# Fitting a minibinder to a leucine-rich repeat protein

How does a small protein grip a surface that mixes exposed backbone, greasy side chains and charged loops? Polar groups that give up water need new hydrogen-bond partners, while nonpolar groups need neighbours of matching shape. Here that problem is posed by a leucine-rich repeat protein from Cytophagales.

Target sequence: MSPAIFDKGNISFFSLRRNFISSFPEIDKNNTELKVLNLENNNLNELPNSFVNFDSLQYLNISYNQFKEFPEVLFKLKNLKQLDISHNNLQLTKEELREISEKFQGKVNIQY

Starting binder, 63 residues: ETRYLFLDDFQDPEFVSEIAKEAFQNGRLSPSLTKEQKERLKKFAEENGFEEISEQMKEFLNQ

Modelled complex:
């Protein structure tokens, strides 16, 4: 599929890799269209509670950021299937990672 | 229809954040982008070798 920056249709795939983003914006409206969001290699250390508005999000890449705590809003994303949170500062034990996977009911493939 | 937005390595985080916030809120790029904003996105597509996207940009700017 060819990428399209200015397509008039709704965006289902959005990539913002390597942009030095340190704060993710508040999202005031429910977004039912976005399925894939790539935020790899930015400067994020948290996600806002309004991140829950990505109601249809299936794939999230937040690898190579600065998260020190697991962003718990992700547990509210009912369609999430794949999460890459590798190369952050989480320092999770194997038990903690199992507990996180259990909170997702085993439905999310977590790359740690 | 599946639509893609690629703003990797834009090198202007304030501009990218402004564009991204509106796209997140509305599910698409704003039809009210200024001519300057459109030209910056067109130049970005050209510099990154997105030839097909550059042609779409020309149509967008001519509306």
């Amino acid at each position: 599929m060819s990428p399209a920056i200015f397509d008039k249709g709704n965006i289902s795939f959005f990539s913002l890799r390597r942009n030095f983003i340190s704060s993710f914006p508040e999202i005031d409206k429910n977004n039912t269209e976005l399925k894939v969001l790539n935020l790899e290699n930015n400067n994020l250390n948290e996600l806002p509670n309004s991140f829950v508005n990505f109601d249809s999000l299936q794939y999230l890449n937040i690898s190579y950021n600065q998260f020190k705590e697991f962003p718990e809003v992700l547990f509210k994303l009912k369609n999430l299937k794949q999460l890459d949170i590798s190369h952050n500062n989480l320092q999770l034990t194997k038990e903690e990672l199992r507990e996180i996977s259990e909170k997702f009911q085993g439905k999310v493939n977590i790359q740690y | 229809e599946t639509r893609y937005l690629f703003l990797d390595d834009f090198q202007d985080p304030e501009f990218v954040s402004e564009i991204a916030k509106e796209a997140f809120q509305n599910g698409r790029l704003s039809p009210s982008l200024t001519k300057e904003q459109k030209e910056r996105l067109k130049k970005f597509a050209e510099e990154n070798g997105f030839e097909e996207i550059s042609e779409q940009m020309k149509e967008f700017l001519n509306q």

Every structure and binding outcome here comes from computation, with nothing measured in a laboratory. The binder has one strand and three helices, and each trial makes substitutions in the current lead, the best design so far. Target residues are always identified as such; all others belong to the binder.

## Trial 1

What follows from P to V at position 13 and V to E at position 16, both in the first helix?

Prediction: A large loss, with no reliable bound arrangement. Originally V16 rests against target N19, and P13 grazes target N19 and F20. Burying a charge may be costly, though removing proline could also alter the helix's start.

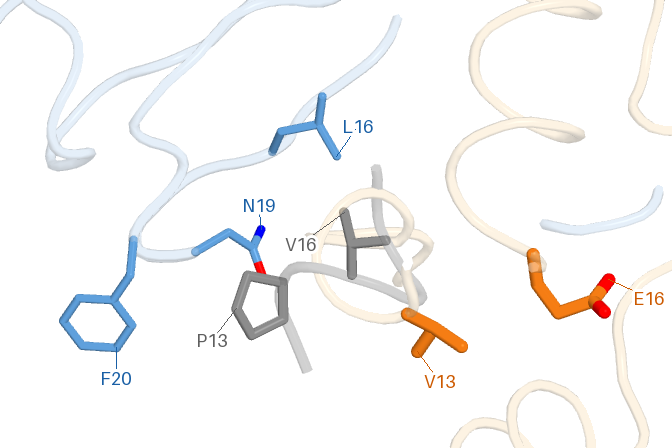
P to V at position 13 and V to E at position 16 are overlaid on the earlier pose, with old side chains gray, new ones orange, and target L16, N19 and F20 blue. Here and below, any dashes link polar atoms that lie close in one sampled model; the text follows the consensus of the predictions, so the two can differ.

## Trial 2

What about F to L at position 6, in the strand, and M to W at position 57, in the third helix?

Prediction: Essentially no change, so the starting design stays. F6 touches target F13 and S15, while leucine keeps only F13, perhaps enough nonpolar contact to serve. Neither residue at 57 holds a steady contact.

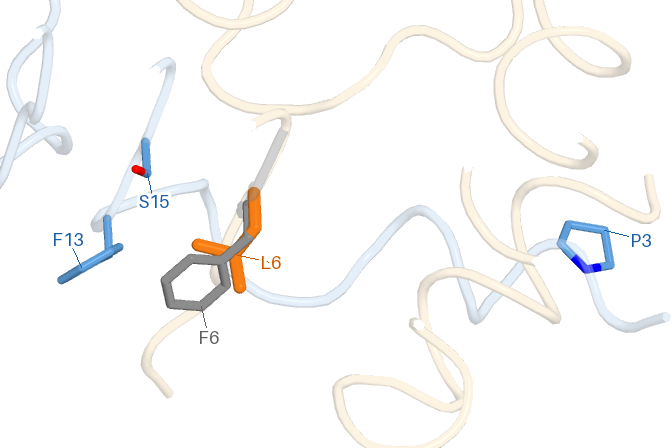
F to L at position 6 is shown with target P3, F13 and S15.

## Trial 3

How does the binder take K to M at position 21 and L to A at position 29?

Prediction: It scores far below the current lead, and its placement becomes uncertain. Helix residue K21 lies against target P25, and loop residue L29 against target I5 and F6. Alanine may be too short for that nonpolar patch, but either substitution could be responsible.

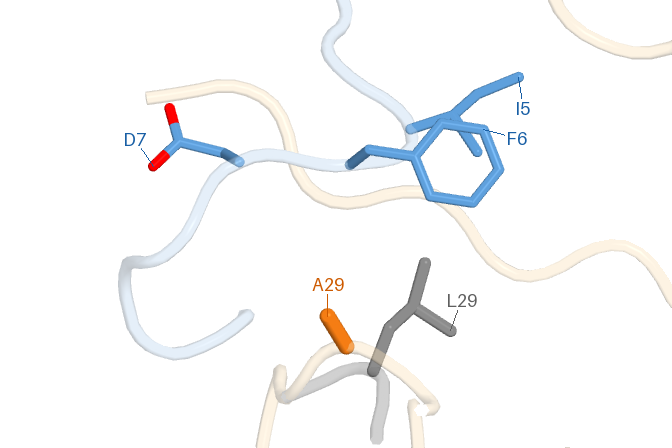
L to A at position 29 is overlaid on the earlier pose beside target I5, F6 and D7.

## Trial 4

What happens with Y to D at position 4 and Q to K at position 11?

Prediction: A gain, and both substitutions enter the current lead. In the strand, D4 touches target F13 as tyrosine does. Loop residue Q11 only brushes target N19, whereas K11 hydrogen-bonds to it through its backbone and meets target F20, as P13 now does too. This closer fit may outweigh contacts that R3 loses.

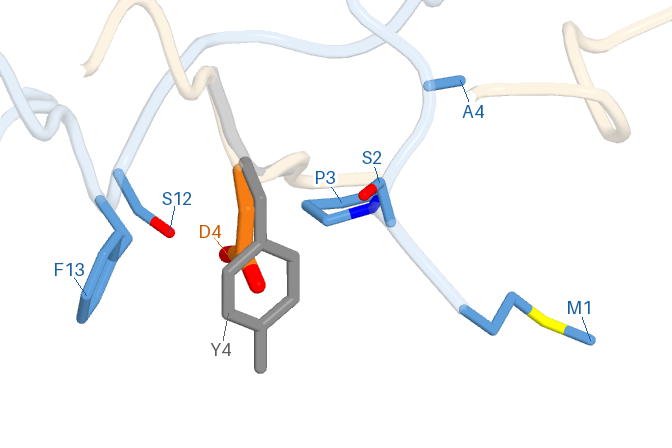
Y to D at position 4 appears with target residues including S12 and F13.

## Trial 5

Where do R to Y at position 3, K to T at position 11 and L to M at position 29 take us?

Prediction: To a large loss, without a dependable pose. In the current lead, R3 pairs backbones with target N10 and S12, K11 meets target N19 and F20, and L29 covers target I5 and F6. With these separate patches all altered, the cause stays open.

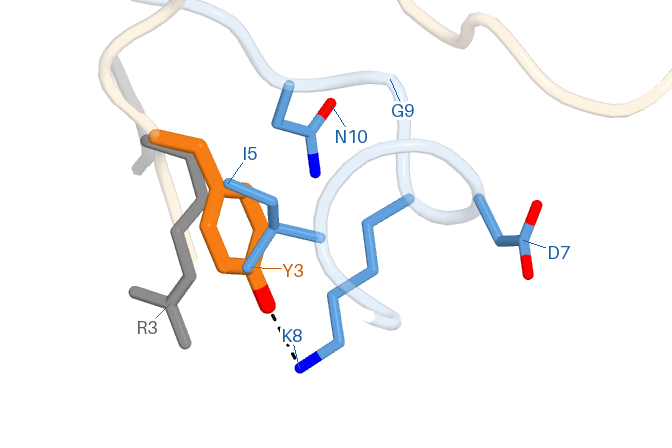
R to Y at position 3 is drawn near target D7, G9 and N10.

## Trial 6

What comes of R to L at position 3, S to H at position 17 and L to M at position 33?

Prediction: The variant scores below the current lead. L3 keeps the backbone pairing and adds target I11, while H17 firms up a glancing contact with target P25. Position 33 loses its faint touch on target F6, and Q25 its hydrogen bond to target K29. These mixed changes offer no clear explanation.

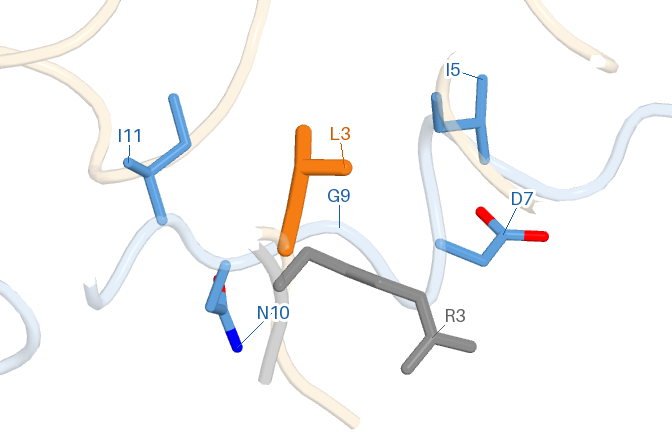
R to L at position 3 is shown beside target G9, N10 and I11.

## Trial 7

What would you expect from L to V at position 7, F to E at position 24 and L to A at position 41?

Prediction: A large loss, leaving no trustworthy complex. F24, on the first helix, sits among target F14, F24, P25, I27, L34, L37 and F54, a greasy pocket probably hostile to glutamate. Shortening L7, against target F14 and L16, and L41, against target F6, may also hurt.

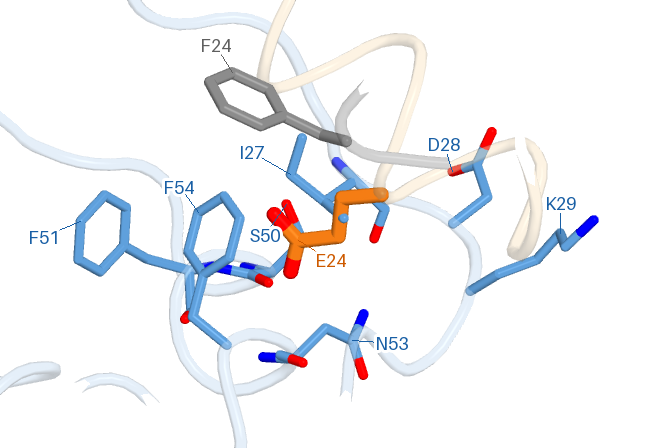
F to E at position 24 is overlaid on the earlier pose near target I27, F51 and F54.

## Trial 8

How do F to Y at position 44 and L to F at position 61 fare?

Prediction: About level with the current lead, which stays. These positions, in the second and third helices, have no lasting target contact before or after. Q25 loses contact with target I27 and K29, apparently at little cost.

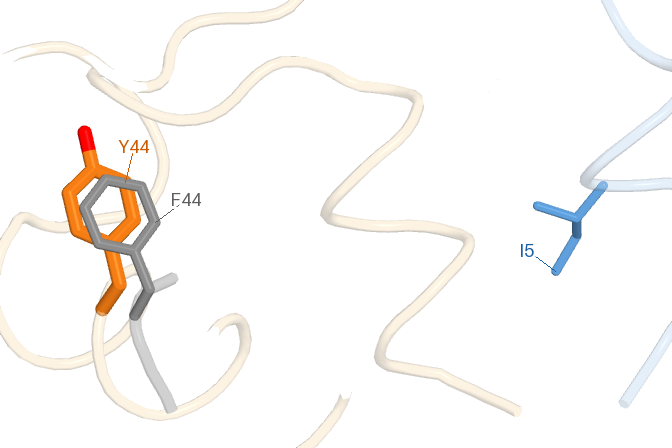
F to Y at position 44 is drawn with target I5.

## Trial 9

What is the effect of L to Y at position 29 and Q to E at position 56?

Prediction: A loss. Tyrosine gives up leucine's hold on target I5 and F6, perhaps because its rigid ring fits poorly. E56 merely skims target A4, and F24 and Q25 both shed contacts.

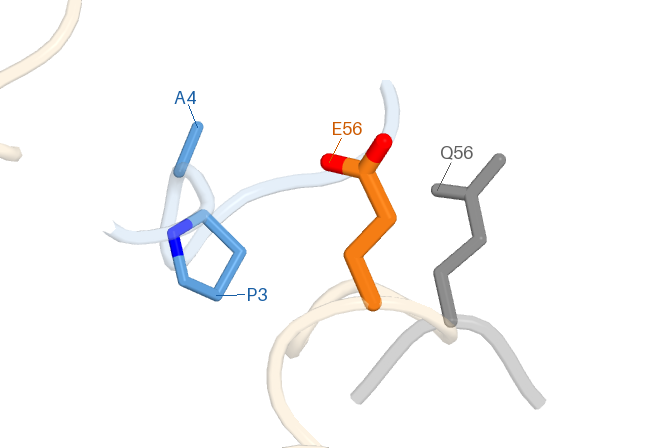
Q to E at position 56 appears near target P3 and A4, with the old binder overlaid on the new pose.

## Trial 10

What do A to K at position 23 and L to I at position 41 bring?

Prediction: A large loss, with no settled binding geometry. A23, in the first helix, fits against target F14, where a long, charged lysine may lack room. Isoleucine branches nearer the backbone than leucine and could disturb the contact with target F6.

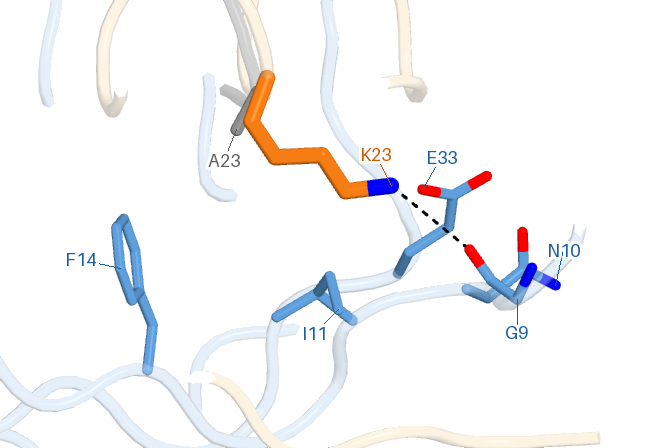
A to K at position 23 is shown with target I11, F14 and E33.

## Trial 11

And L to V at position 41, with S to V at position 54?

Prediction: This pair scores below the current lead. The shorter valine in the second helix no longer reaches target F6, while loop position 54 makes no steady contact either way. Lost nonpolar packing is a plausible cause, alongside contacts dropped by K21, F24 and Q25.

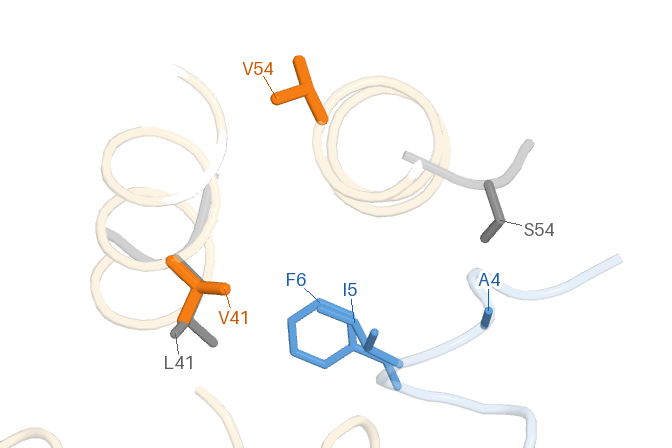
L to V at position 41 and S to V at position 54 appear with target A4, I5 and F6.

## Trial 12

How does the design respond to D to M at position 4 and D to Q at position 8?

Prediction: It scores far below the current lead. M4 still touches target F13. Q8 keeps the hydrogen bond to target S15 but loses those to the backbone of target L16 and R17, and K11 loses its bond to target N19. Aspartate's compact carboxylate may be what organizes this loop.

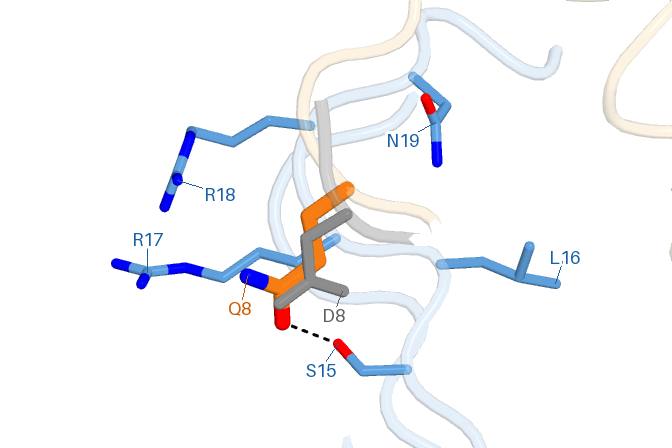
D to Q at position 8 is drawn beside target S15, L16 and R17.

## Trial 13

What results from S to L at position 17 and F to E at position 24?

Prediction: A large loss, and the binder cannot be placed with confidence. S17 only grazes target I21, S23 and P25, whereas F24 fills the nonpolar pocket. Glutamate there is again the likelier cause, though it is not tested alone.

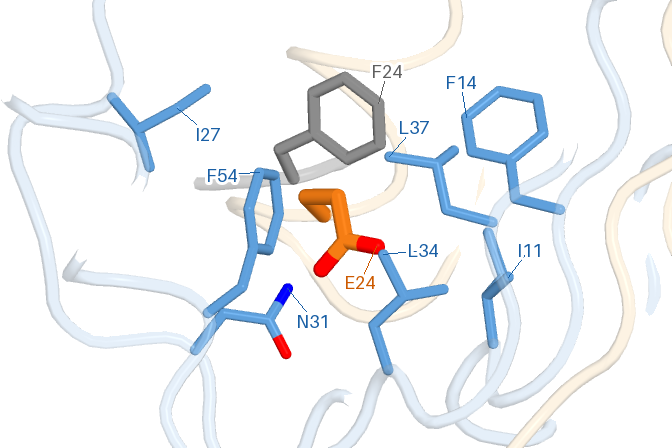
F to E at position 24 is overlaid on the earlier pose among target F14, I27, L34, L37 and F54.

## Trial 14

What about R to I at position 3, I to P at position 53 and M to E at position 57?

Prediction: The variant scores above the current lead and replaces it. I3 keeps the backbone pairing and adds target I11, while loop residue P53 newly meets target F13. Position 57 trades its contact with target F6 for target F13, V36 and Y59, plus a hydrogen bond to target N38. F60 and L61 also join in, suggesting that the third helix settles onto the target's strands.

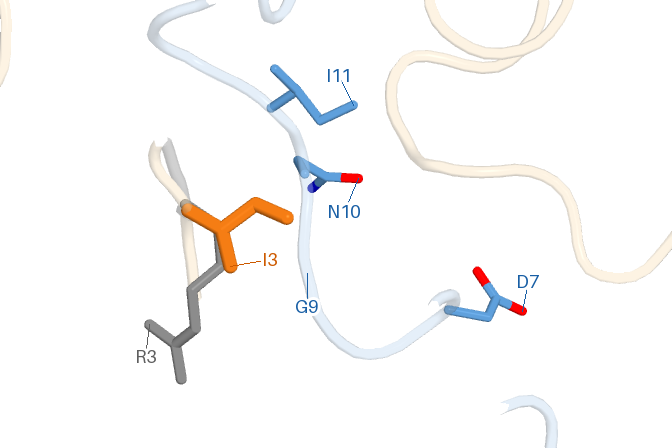
R to I at position 3 is shown near target G9, N10 and I11.

## Trial 15

Where do D to Y at position 12 and Q to R at position 56 leave the binder?

Prediction: Far below the current lead, with no convincing pose. Loop residue D12 scarcely meets target N19, and Q56 leans on target Y59. Arginine might crowd the third helix's contact, or tyrosine might reshape the loop.

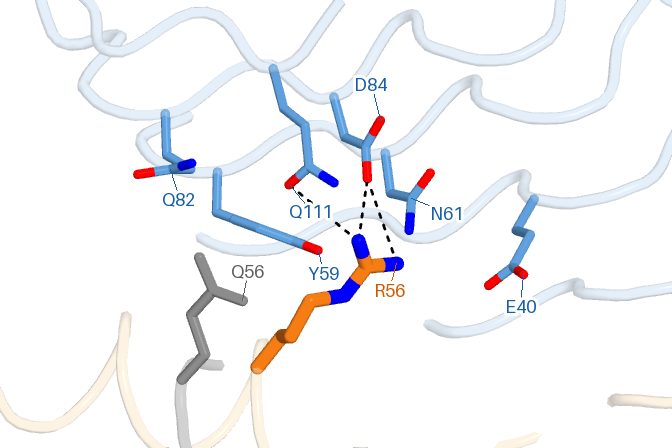
Q to R at position 56 appears with target Y59, N61 and Q82.

## Trial 16

What follows from I to K at position 3 and Q to A at position 56?

Prediction: A loss. K3 keeps the backbone pairing and reaches target A4 and K8, but leaves target I11. Alanine hardly reaches target Y59, so reduced packing at either position could be responsible.

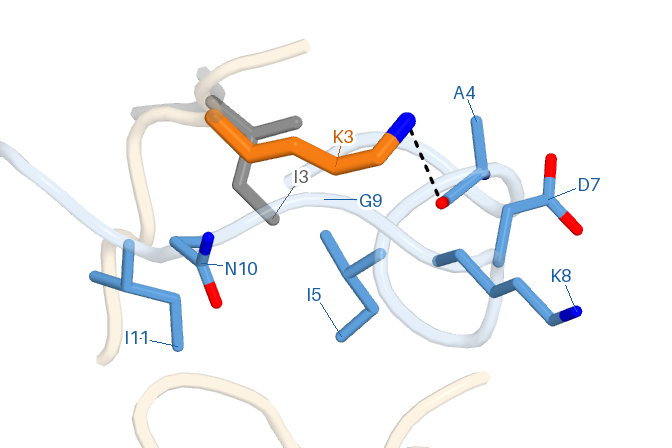
I to K at position 3 is drawn with target A4, K8, G9 and I11.

## Trial 17

How do I to Q at position 3 and Q to R at position 63 turn out?

Prediction: A gain, and both are carried forward. Q3 retains the backbone pairing and exchanges packing against target G9 and I11 for hydrogen bonds to the backbone of target F6 and K8. Its neutral amide seems suited to that loop. Q56 also gains a hydrogen bond to target Y59. Position 63 remains peripheral, though it may contribute.

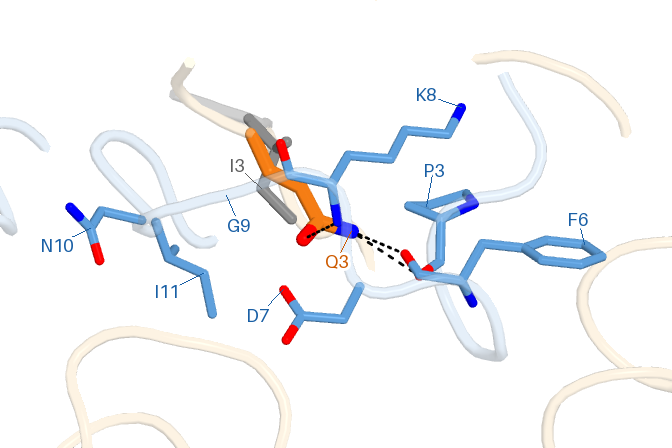
I to Q at position 3 is shown beside target F6, K8 and N10.

## Trial 18

What would you expect from K to Y at position 11 and P to F at position 53?

Prediction: A large loss. Y11 preserves lysine's contacts and adds target R18. Position 53, however, moves from target F13 to target F6, and Q56 lets go of target Y59, hinting at a displaced third helix.

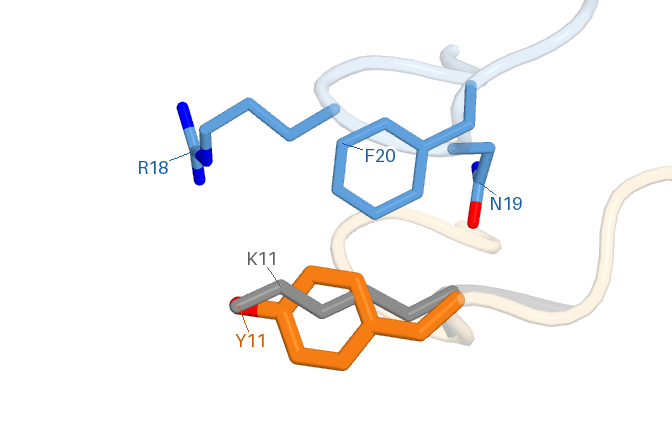
K to Y at position 11 appears with target R18, N19 and F20.

## Trial 19

What happens with E to R at position 1, L to K at position 29 and P to F at position 53?

Prediction: The variant scores far below the current lead. R1 loses the backbone pairing with target N10, K29 leaves target F6 and D7, and F53 leaves target F13. Q3 also loses its bonds to target F6 and K8, so the damage is probably shared.

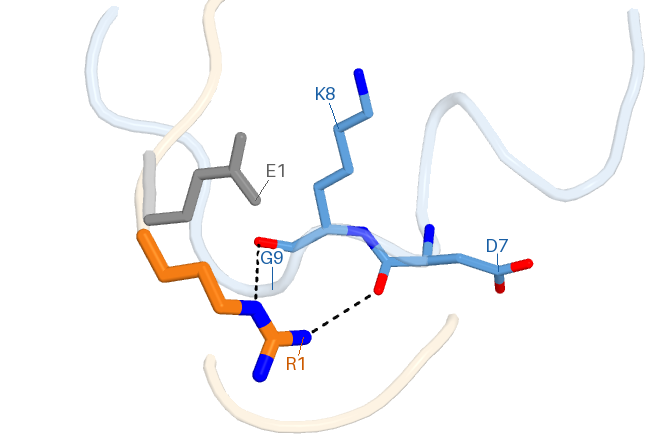
E to R at position 1 is drawn near target D7, K8 and G9.

## What this target wants

The best design comes from trial 17 and scores far above the start, with a confidently predicted interface. It carries Q3, D4, K11, P53, E57 and R63.

Final sequence: ETQDLFLDDFKDPEFVSEIAKEAFQNGRLSPSLTKEQKERLKKFAEENGFEEPSEQEKEFLNR

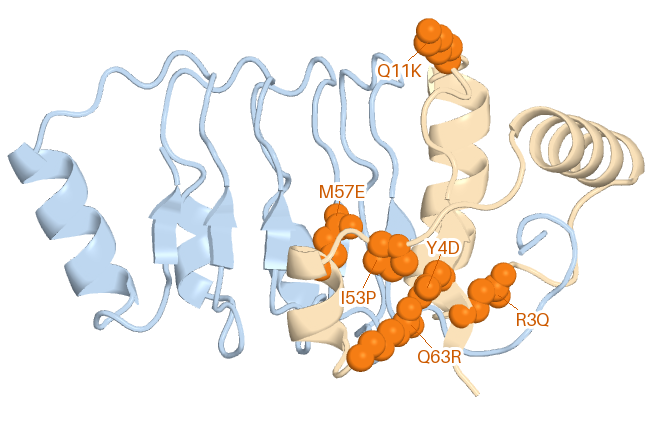
The final complex shows the target in pale blue and the binder in pale orange, with side chains that differ from the start as orange spheres.

The predictions favor a strand and adjoining loop that pair backbones with the target from N10 to R17. Along that stretch, they favor a hydrogen-bonding amide at 3, nonpolar side chains at 5 to 7, a short carboxylate at 8, and an acid at 9 facing target R18.

They also favor an aromatic residue at 24 in the greasy pocket, a small one at 23, and leucines at 29 and 41. Proline at 53, with hydrogen-bonding Q56 and E57, accompanies a third helix resting on target F13, V36 and Y59.

Predicted losses counsel against charge at 16 or 24, bulk at 23, phenylalanine at 53, and replacing L29 or L41. Because every substitution arrives with others, each of these preferences remains an inference.